Engineer: The target is a DICT domain-containing protein from Planctomycetota: MLDKNNIFHDLIVEVRALTESHDPGPLFEDLDVESLDGEYHFTTSRSTLLMMSKVIEDTLKSHKKRCTLYSGFQELSRFKKHRERYAKLAASADQIFVIGVADTPVESIADNVHIRTKNADIIRNNWISIITDKNINISLIAQESTSQKHHEGYVGFYTNSKSLTEKAVNLLIDNDVLSDDPVPGKQTYFNI

The starting design is a 63-residue minibinder: MLTKKEVVKEFIEKYREKKKEEGLTKEVKEELIEEMKEIIEKKLPNFSDVIGLKLLVYMLFSN

Predicted starting complex, target first:
């Protein structure tokens, strides 16, 4: 079951309601191509989400799109093995927010990679990959479920909707998830 | 260059052909995923659609 008090709970439910008639079947042959336009809802595993986030990151890197990336890793210990990957990604991105509970120390990566820990516990149960720029709006957002089944570990959505993506970013902003103090020794960058 | 709909139709046709000829083993699914990623990257011009469709392919074959 999902935590009803999680800040993304209502958004996940909203997207599920929008996509119920367009939910992909268990077989690819049942896919309604029109339902692929915009958003879809899923129940999936951690390993699938990891690969999905990797697809987003690799595509940003290969296309050299200068976007803002918001990456929620739940806990910084999950992020540590991706540090070198994120250092390379920082060369392509405008800025990157890495959000996670501070369960381990993490050193600074690059001037445009912002580690955020102060209120990261609010989204400890969420997997987040959000890309924004003037013309790009992509959200991959999930909440960890209480299911004991590996393939049901997360419930969430993908969307390319500007409206839904803005709602997701505003939930981070309104809950003070992005406004941590800078990592010691790093200068803070402000988007104007 | 292809529309998103045309790319999906091409993939559905390849999927059906492989399923009929070889069945959907783990190896056949992995091959289809890689073929689809190449088609998406080469033939679909919109960056957001490239990301979105690649993610859909992973989701469908992971469940």
């Amino acid at each position: 079951m999902l935590d009803k008090n999680n800040i993304f709970h209502d958004l996940i439910v909203e997207v599920r309601a929008l996509t119920e008639s367009h939910d992909p079947g268990p077989l690819f042959e049942d896919l309604d191509v029109e339902s692929l336009d915009g958003e879809y809802h899923f129940t999936t595993s951690r390993s699938t989400l990891l690969m999905m986030s990797k697809v987003i990151e690799d595509t940003l890197k290969s296309h050299k799109k200068r976007c803002t990336l918001y990456s929620g890793f739940q806990e910084l210990s999950r992020f540590k093995k991706h540090r070198e990957r994120y250092a390379k990604l920082a060369a392509s991105a405008d800025q990157i927010f890495v959000i996670g509970v501070a369960d381990t120390p993490v050193e600074s990566i690059a001037d445009n990679v912002h580690i955020r820990t102060k209120n990261a516990d609010i989204i400890r149960n969420n997997w987040i990959s959000i890309i924004t720029d003037k013309n790009i709006n992509i959200s991959l957002i999930a909440q960890e479920s209480t299911s004991q089944k590996h393939h049901e570990g997360y419930v969430g959505f993908y969307t390319n909707s500007k409206s839904l993506t803005e709602k997701a970013v505003n939930l981070l902003i309104d809950n003070d998830v992005l406004s941590d103090d800078p990592v010691p020794g790093k200068q803070t960058y402000f988007n104007i | 260059m292809l529309t998103k709909k045309e790319v999906v139709k091409e993939f559905i046709e390849k999927y059906r052909e492989k399923k009929k000829e070889e069945g959907l083993t783990k190896e056949v699914k992995e091959e289809l995923i890689e073929e689809m990623k190449e088609i998406i990257e080469k033939k679909l011009p919109n960056f957001s659609d490239v990301i979105g469709l690649k993610l859909l392919v992973y989701m469908l074959f992971s469940n």

How does it sit?

Analyst: The structures and effects I describe are a model's predictions, plausible but untested by experiment. Binder helix 3 lays I51, L55, L56, Y58 and M59 across a largely hydrophobic surface that includes target Y40, F42, M52, V55, I138 and Y158. Helix 1 gathers F11, I12 and Y15 around target F28, while its K5 and K19 form salt bridges with target E34 and E29.

Engineer: True or false: the binder's G52M mutant would outperform the starting design.

Analyst: True, it is predicted to bind better. Glycine in helix 3 only grazes target Y40 and Y158. Methionine reaches both, plus target L36, I138, T159 and N160, so its flexible, nonpolar chain probably fills empty space. This becomes the working design.

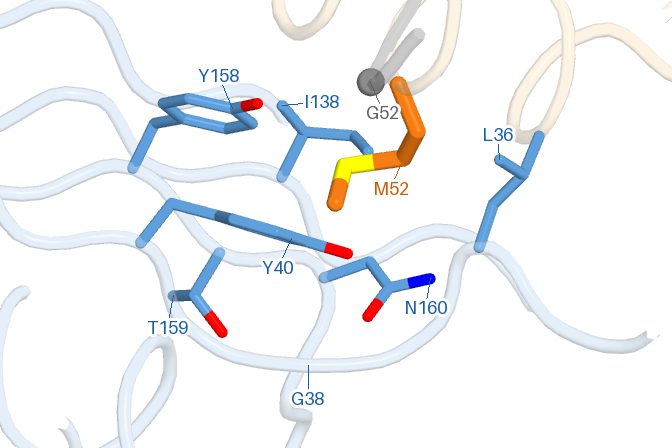
G52M near target L36, Y40, I138 and Y158, with the old residue gray, the new one orange and the target's residues blue. Each close-up shows one of several predicted models, with close polar atoms joined by dashes; the text counts only contacts that most of the models share.

Engineer: Does I51P with M52G strengthen or weaken the complex?

Analyst: It weakens the modelled complex greatly, and no reliable pose emerges. Binder I51 normally rests against target T59 and I138. Proline may distort helix 3, while glycine gives up methionine's packing. We keep the working design.

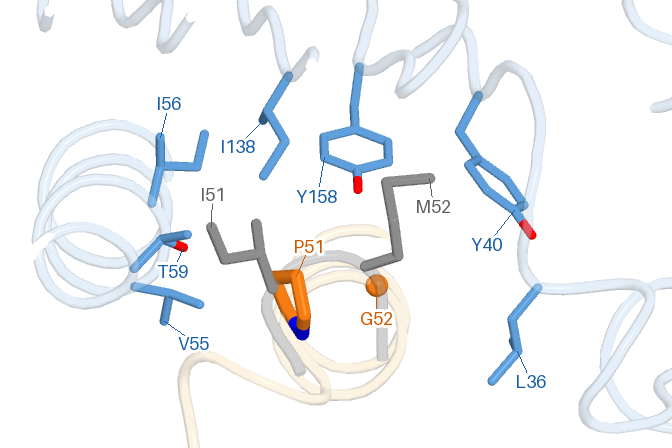
I51P and M52G near target Y40, T59, I138 and Y158.

Engineer: Compared with the working design, does K5R with K54H improve binding?

Analyst: No, predicted binding declines sharply. In the working design, K5 pairs with target E34, and K54 touches target V55 and hydrogen-bonds to target T59. The mutant cannot be placed with confidence, so contacts cannot tell us which mutation is responsible.

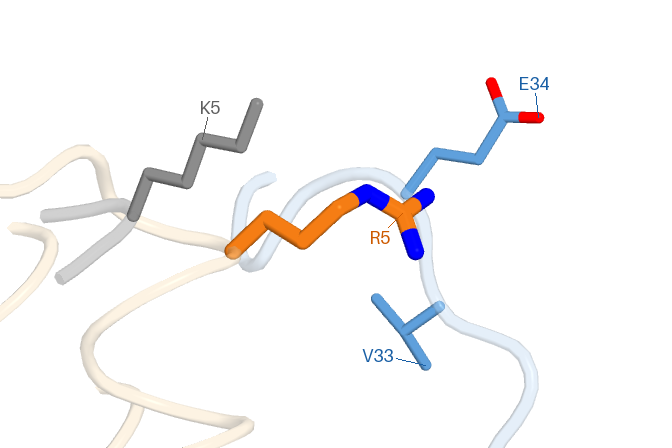
K5R beside target V33 and E34.

Engineer: Does N63T enhance binding?

Analyst: No, expected binding is essentially unaltered. The binder's terminal asparagine only brushes target T43, and threonine finds no lasting partner, suggesting this end contributes little. N63 stays.

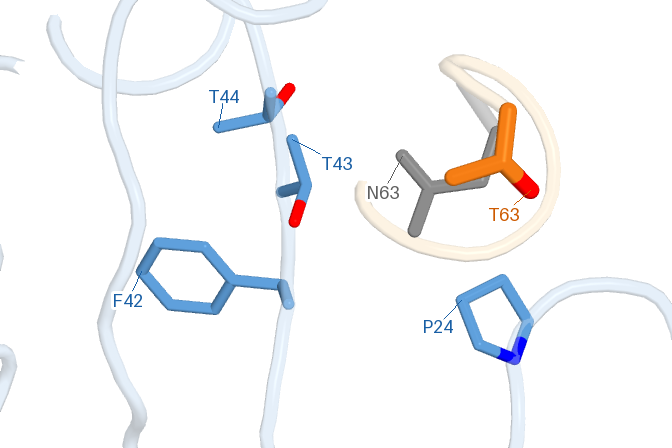
N63T near target P24, F42, T43 and T44.

Engineer: True or false: L60I with F61L would outperform the working design.

Analyst: True, by prediction. Binder I60 keeps leucine's contact with target F28 and adds target P24, while position 61 has no steady contact before or after. Isoleucine's branching may fit this nonpolar patch better, but the two effects are not separated. Both mutations carry forward.

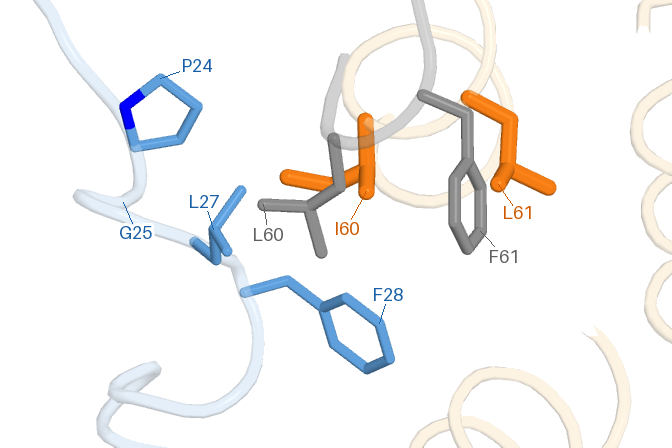
L60I and F61L near target P24, L27 and F28.

Engineer: Does M36F with L55F strengthen or weaken the complex?

Analyst: It weakens it in the model. Position 36, in binder helix 2, has no stable target contact either way. Binder F55 keeps leucine's partners, target M52, V55, I56 and Y158, and adds I138. However, binder F11 and I12 lose target F28, and binder L56 loses its backbone hydrogen bond to target Y158. The added bulk may shift the binder, and both mutations are dropped.

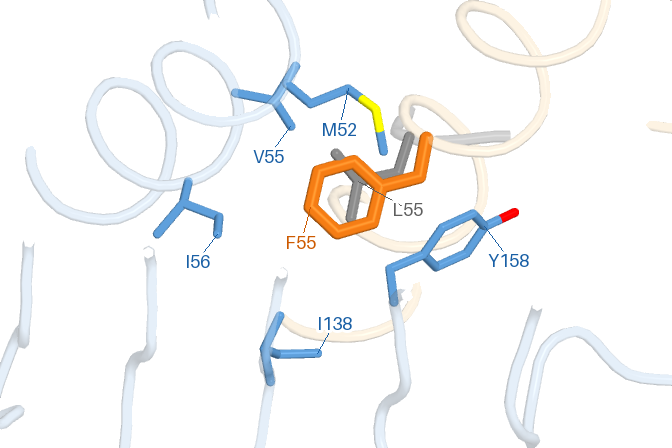
L55F among target M52, V55, I56, I138 and Y158.

Engineer: Is binding improved over the working design by I51F with M59W?

Analyst: No, computed binding falls steeply. Binder F51 adds target I56, L60 and I131 to isoleucine's partners, and W59 adds target T44 and T48 to methionine's. Meanwhile binder L56 loses target L36. Two large rings may crowd helix 3, so touching more residues need not mean fitting better.

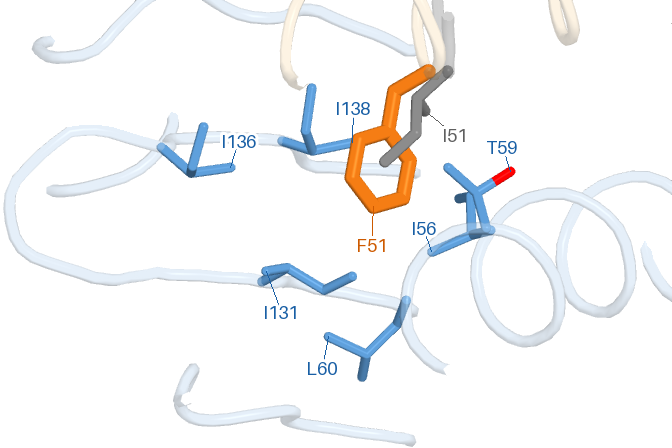
I51F among target I56, T59, L60, I131 and I138.

Engineer: Does F47Q with M59L enhance binding?

Analyst: Yes, it enhances predicted binding. Binder L59 retains target F42 and M52 and adds Y40 and T44. Binder Q47 gives up phenylalanine's broad packing and touches only target H63, while binder R16 gains a hydrogen bond to the backbone of target E29. Leucine may suit the aromatic patch, though neither mutation can take sole credit. Both join the working design.

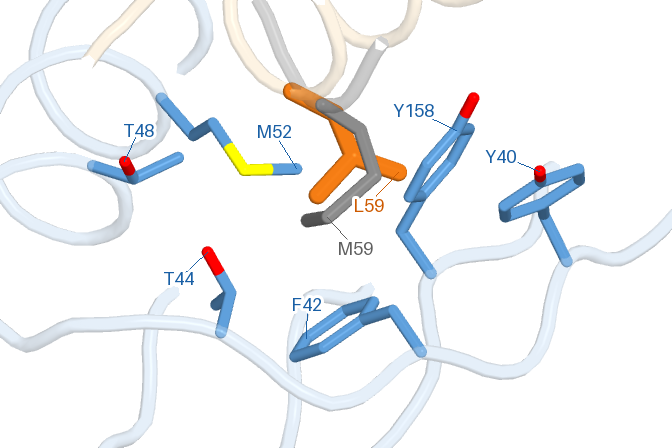
M59L near target Y40, F42, T44 and M52.

Engineer: True or false: I51P with L59M would outperform the working design.

Analyst: False, it is expected to underperform badly. Proline still touches target T59 and I138, but lacks the backbone NH used in helical hydrogen bonds and may strain helix 3. Binder M59 trades target T44 and M52 for Y158, and binder Y15 and R16 lose target E29. Neither mutation is kept.

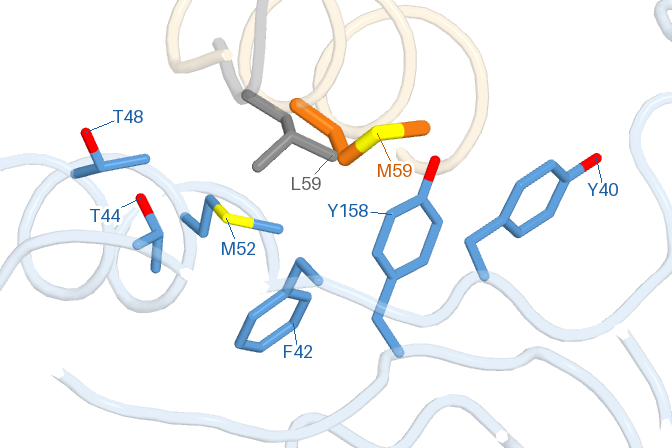
L59M near target Y40, F42, M52 and Y158.

Engineer: Does L55I with L56I strengthen or weaken the complex?

Analyst: It substantially weakens the predicted complex. Both side chains keep their packing partners, but binder residue 56 loses its backbone hydrogen bond to target Y158, and binder M52 slips off target T159 and N160. Isoleucine branches nearer the backbone, which may disturb how this stretch of helix sits. The leucines stay.

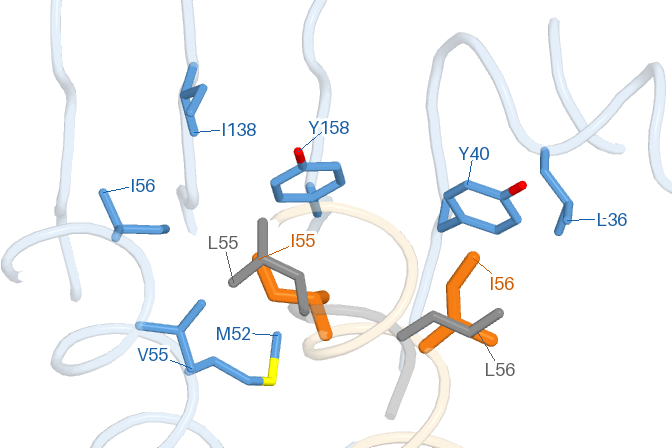
L55I and L56I near target L36, Y40, V55 and Y158.

Engineer: Against the working design, does Y15R with R16F improve binding?

Analyst: No, modelled binding drops heavily, leaving no trustworthy pose. The pair removes a tyrosine lying against target F28 and E29 and an arginine bonded to the backbone of target E29. Helix 1 plausibly depends on that arrangement of ring and donor, which we retain.

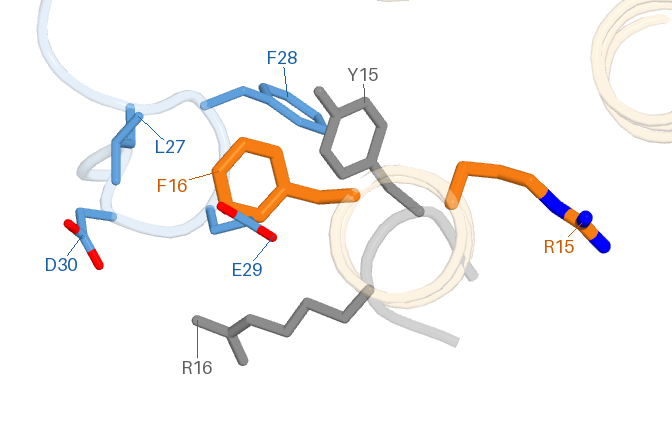
Y15R and R16F, overlaid on the working design's pose, near target F28, E29 and D30.

Engineer: Does Y58I with L59A enhance binding?

Analyst: No, predicted binding is about level. Binder I58 keeps target M51 and exchanges V55 for M52, while binder A59 touches only target Y40. Helix 1 also loses its salt bridge to target E34. The contacts do not explain why these losses cost so little. The working design stands.

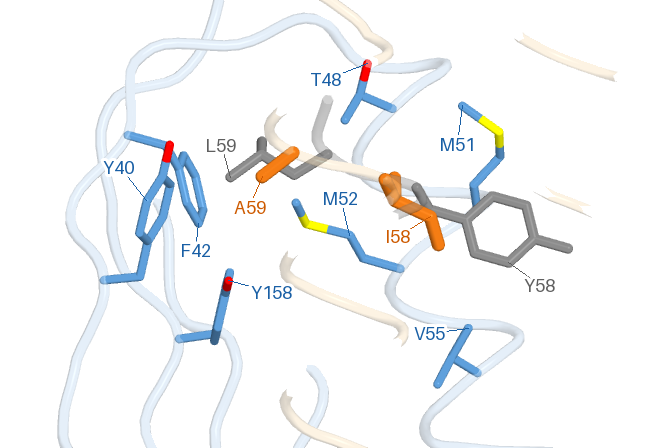
Y58I and L59A near target Y40, F42, M51, M52 and V55.

Engineer: True or false: D49F with L59I would outperform the working design.

Analyst: False, the model puts it far behind. Binder D49 hardly reaches target N160, whereas F49 leans on target L36. Binder I59 swaps target Y40 for Y158. On helix 1, Y15, R16 and K19 all lose interactions with target E29, suggesting that changes on helix 3 can unseat its neighbour.

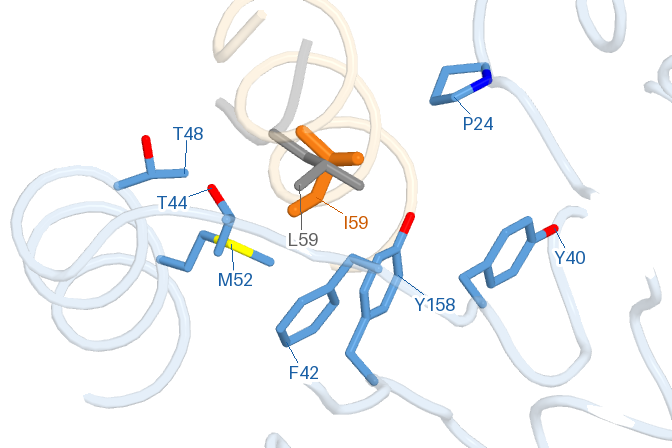
L59I near target Y40, F42, T44, M52 and Y158.

Engineer: Does V8Y with M52T strengthen or weaken the complex?

Analyst: It is predicted to weaken it severely. On helix 1, Y8 keeps target V33 and L36 and adds L31. Binder T52 hydrogen-bonds to target Y40, Y158 and N160, but of methionine's packing it retains only target Y158. Polar bonds may not repay the lost burial, although the bulky tyrosine could also be responsible.

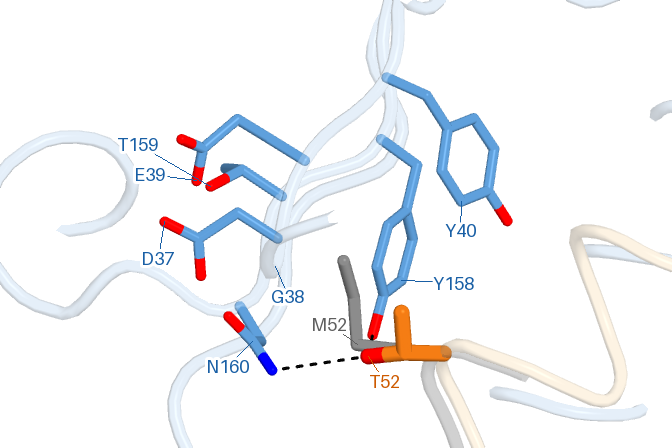
M52T near target Y40, Y158, T159 and N160.

Engineer: Does V8S with M52L bind better than the working design?

Analyst: No, expected binding declines. Binder S8 holds target V33 but loses L36. Binder L52 gains target G38 while losing I138 and T159, and binder L56 leaves target Y40. Shorter reach at either mutated position could account for this, so V8 and M52 remain in the binder.

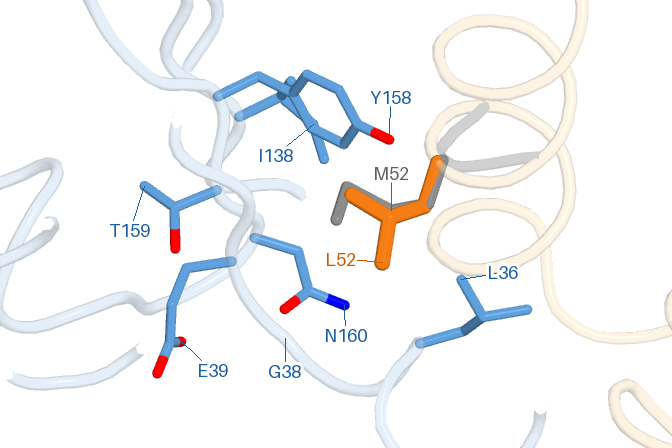
M52L near target G38, I138, Y158, T159 and N160.

Engineer: Does R16K with S48Q enhance binding?

Analyst: No, computed binding is much the same. Lysine reproduces arginine's contacts with target E29. Binder Q48 exchanges serine's hydrogen bond to target N160 for one to the backbone of target N137, and touches target I136 and I138. It looks like an even trade, and neither mutation is adopted.

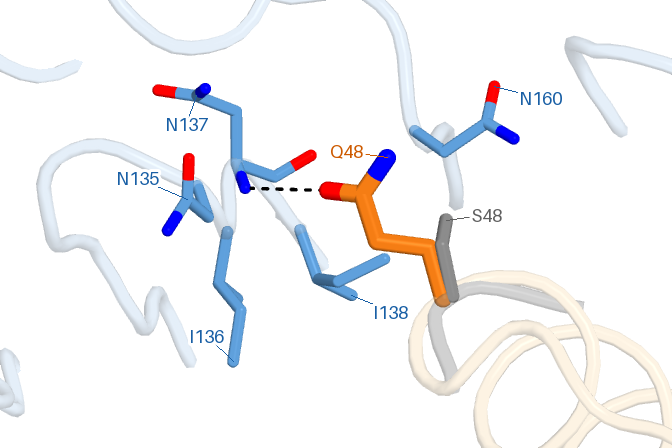
S48Q near target I136, N137, I138 and N160.

Engineer: Which design ranks best overall?

Analyst: The one carrying F47Q, G52M, M59L, L60I and F61L. It has a confidently modelled interface and is predicted to bind far better than the start. Its sequence is: MLTKKEVVKEFIEKYREKKKEEGLTKEVKEELIEEMKEIIEKKLPNQSDVIMLKLLVYLILSN

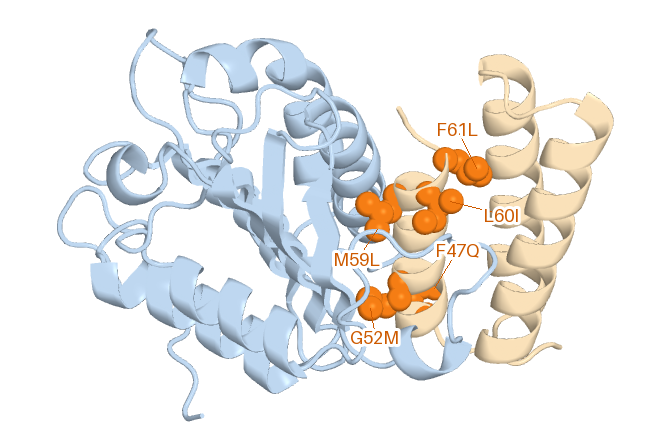
The whole final complex, with the target pale blue, the binder pale orange and side chains that differ from the start as orange spheres.

Engineer: What does this target want from a binder?

Analyst: The predictions favor a helix 3 face of medium-sized nonpolar side chains. The clearest case is methionine at binder position 52, reaching target I138 and Y158. Paired mutations give less direct support for binder I51, L55, L56, L59 and I60, although positions 58 and 59 tolerate shrinking together.

On helix 1, they favor V8 against target V33 and L36, and F11, I12 and Y15 around target F28. Arginine or lysine at binder position 16, along with K19, suits target E29.

They disfavor mutants with proline at binder position 51, large rings at 49, 51, 55 or 59, isoleucine at both 55 and 56, or a shorter residue at 52. Most of those warnings come from paired mutations, so the blame on any single residue remains uncertain.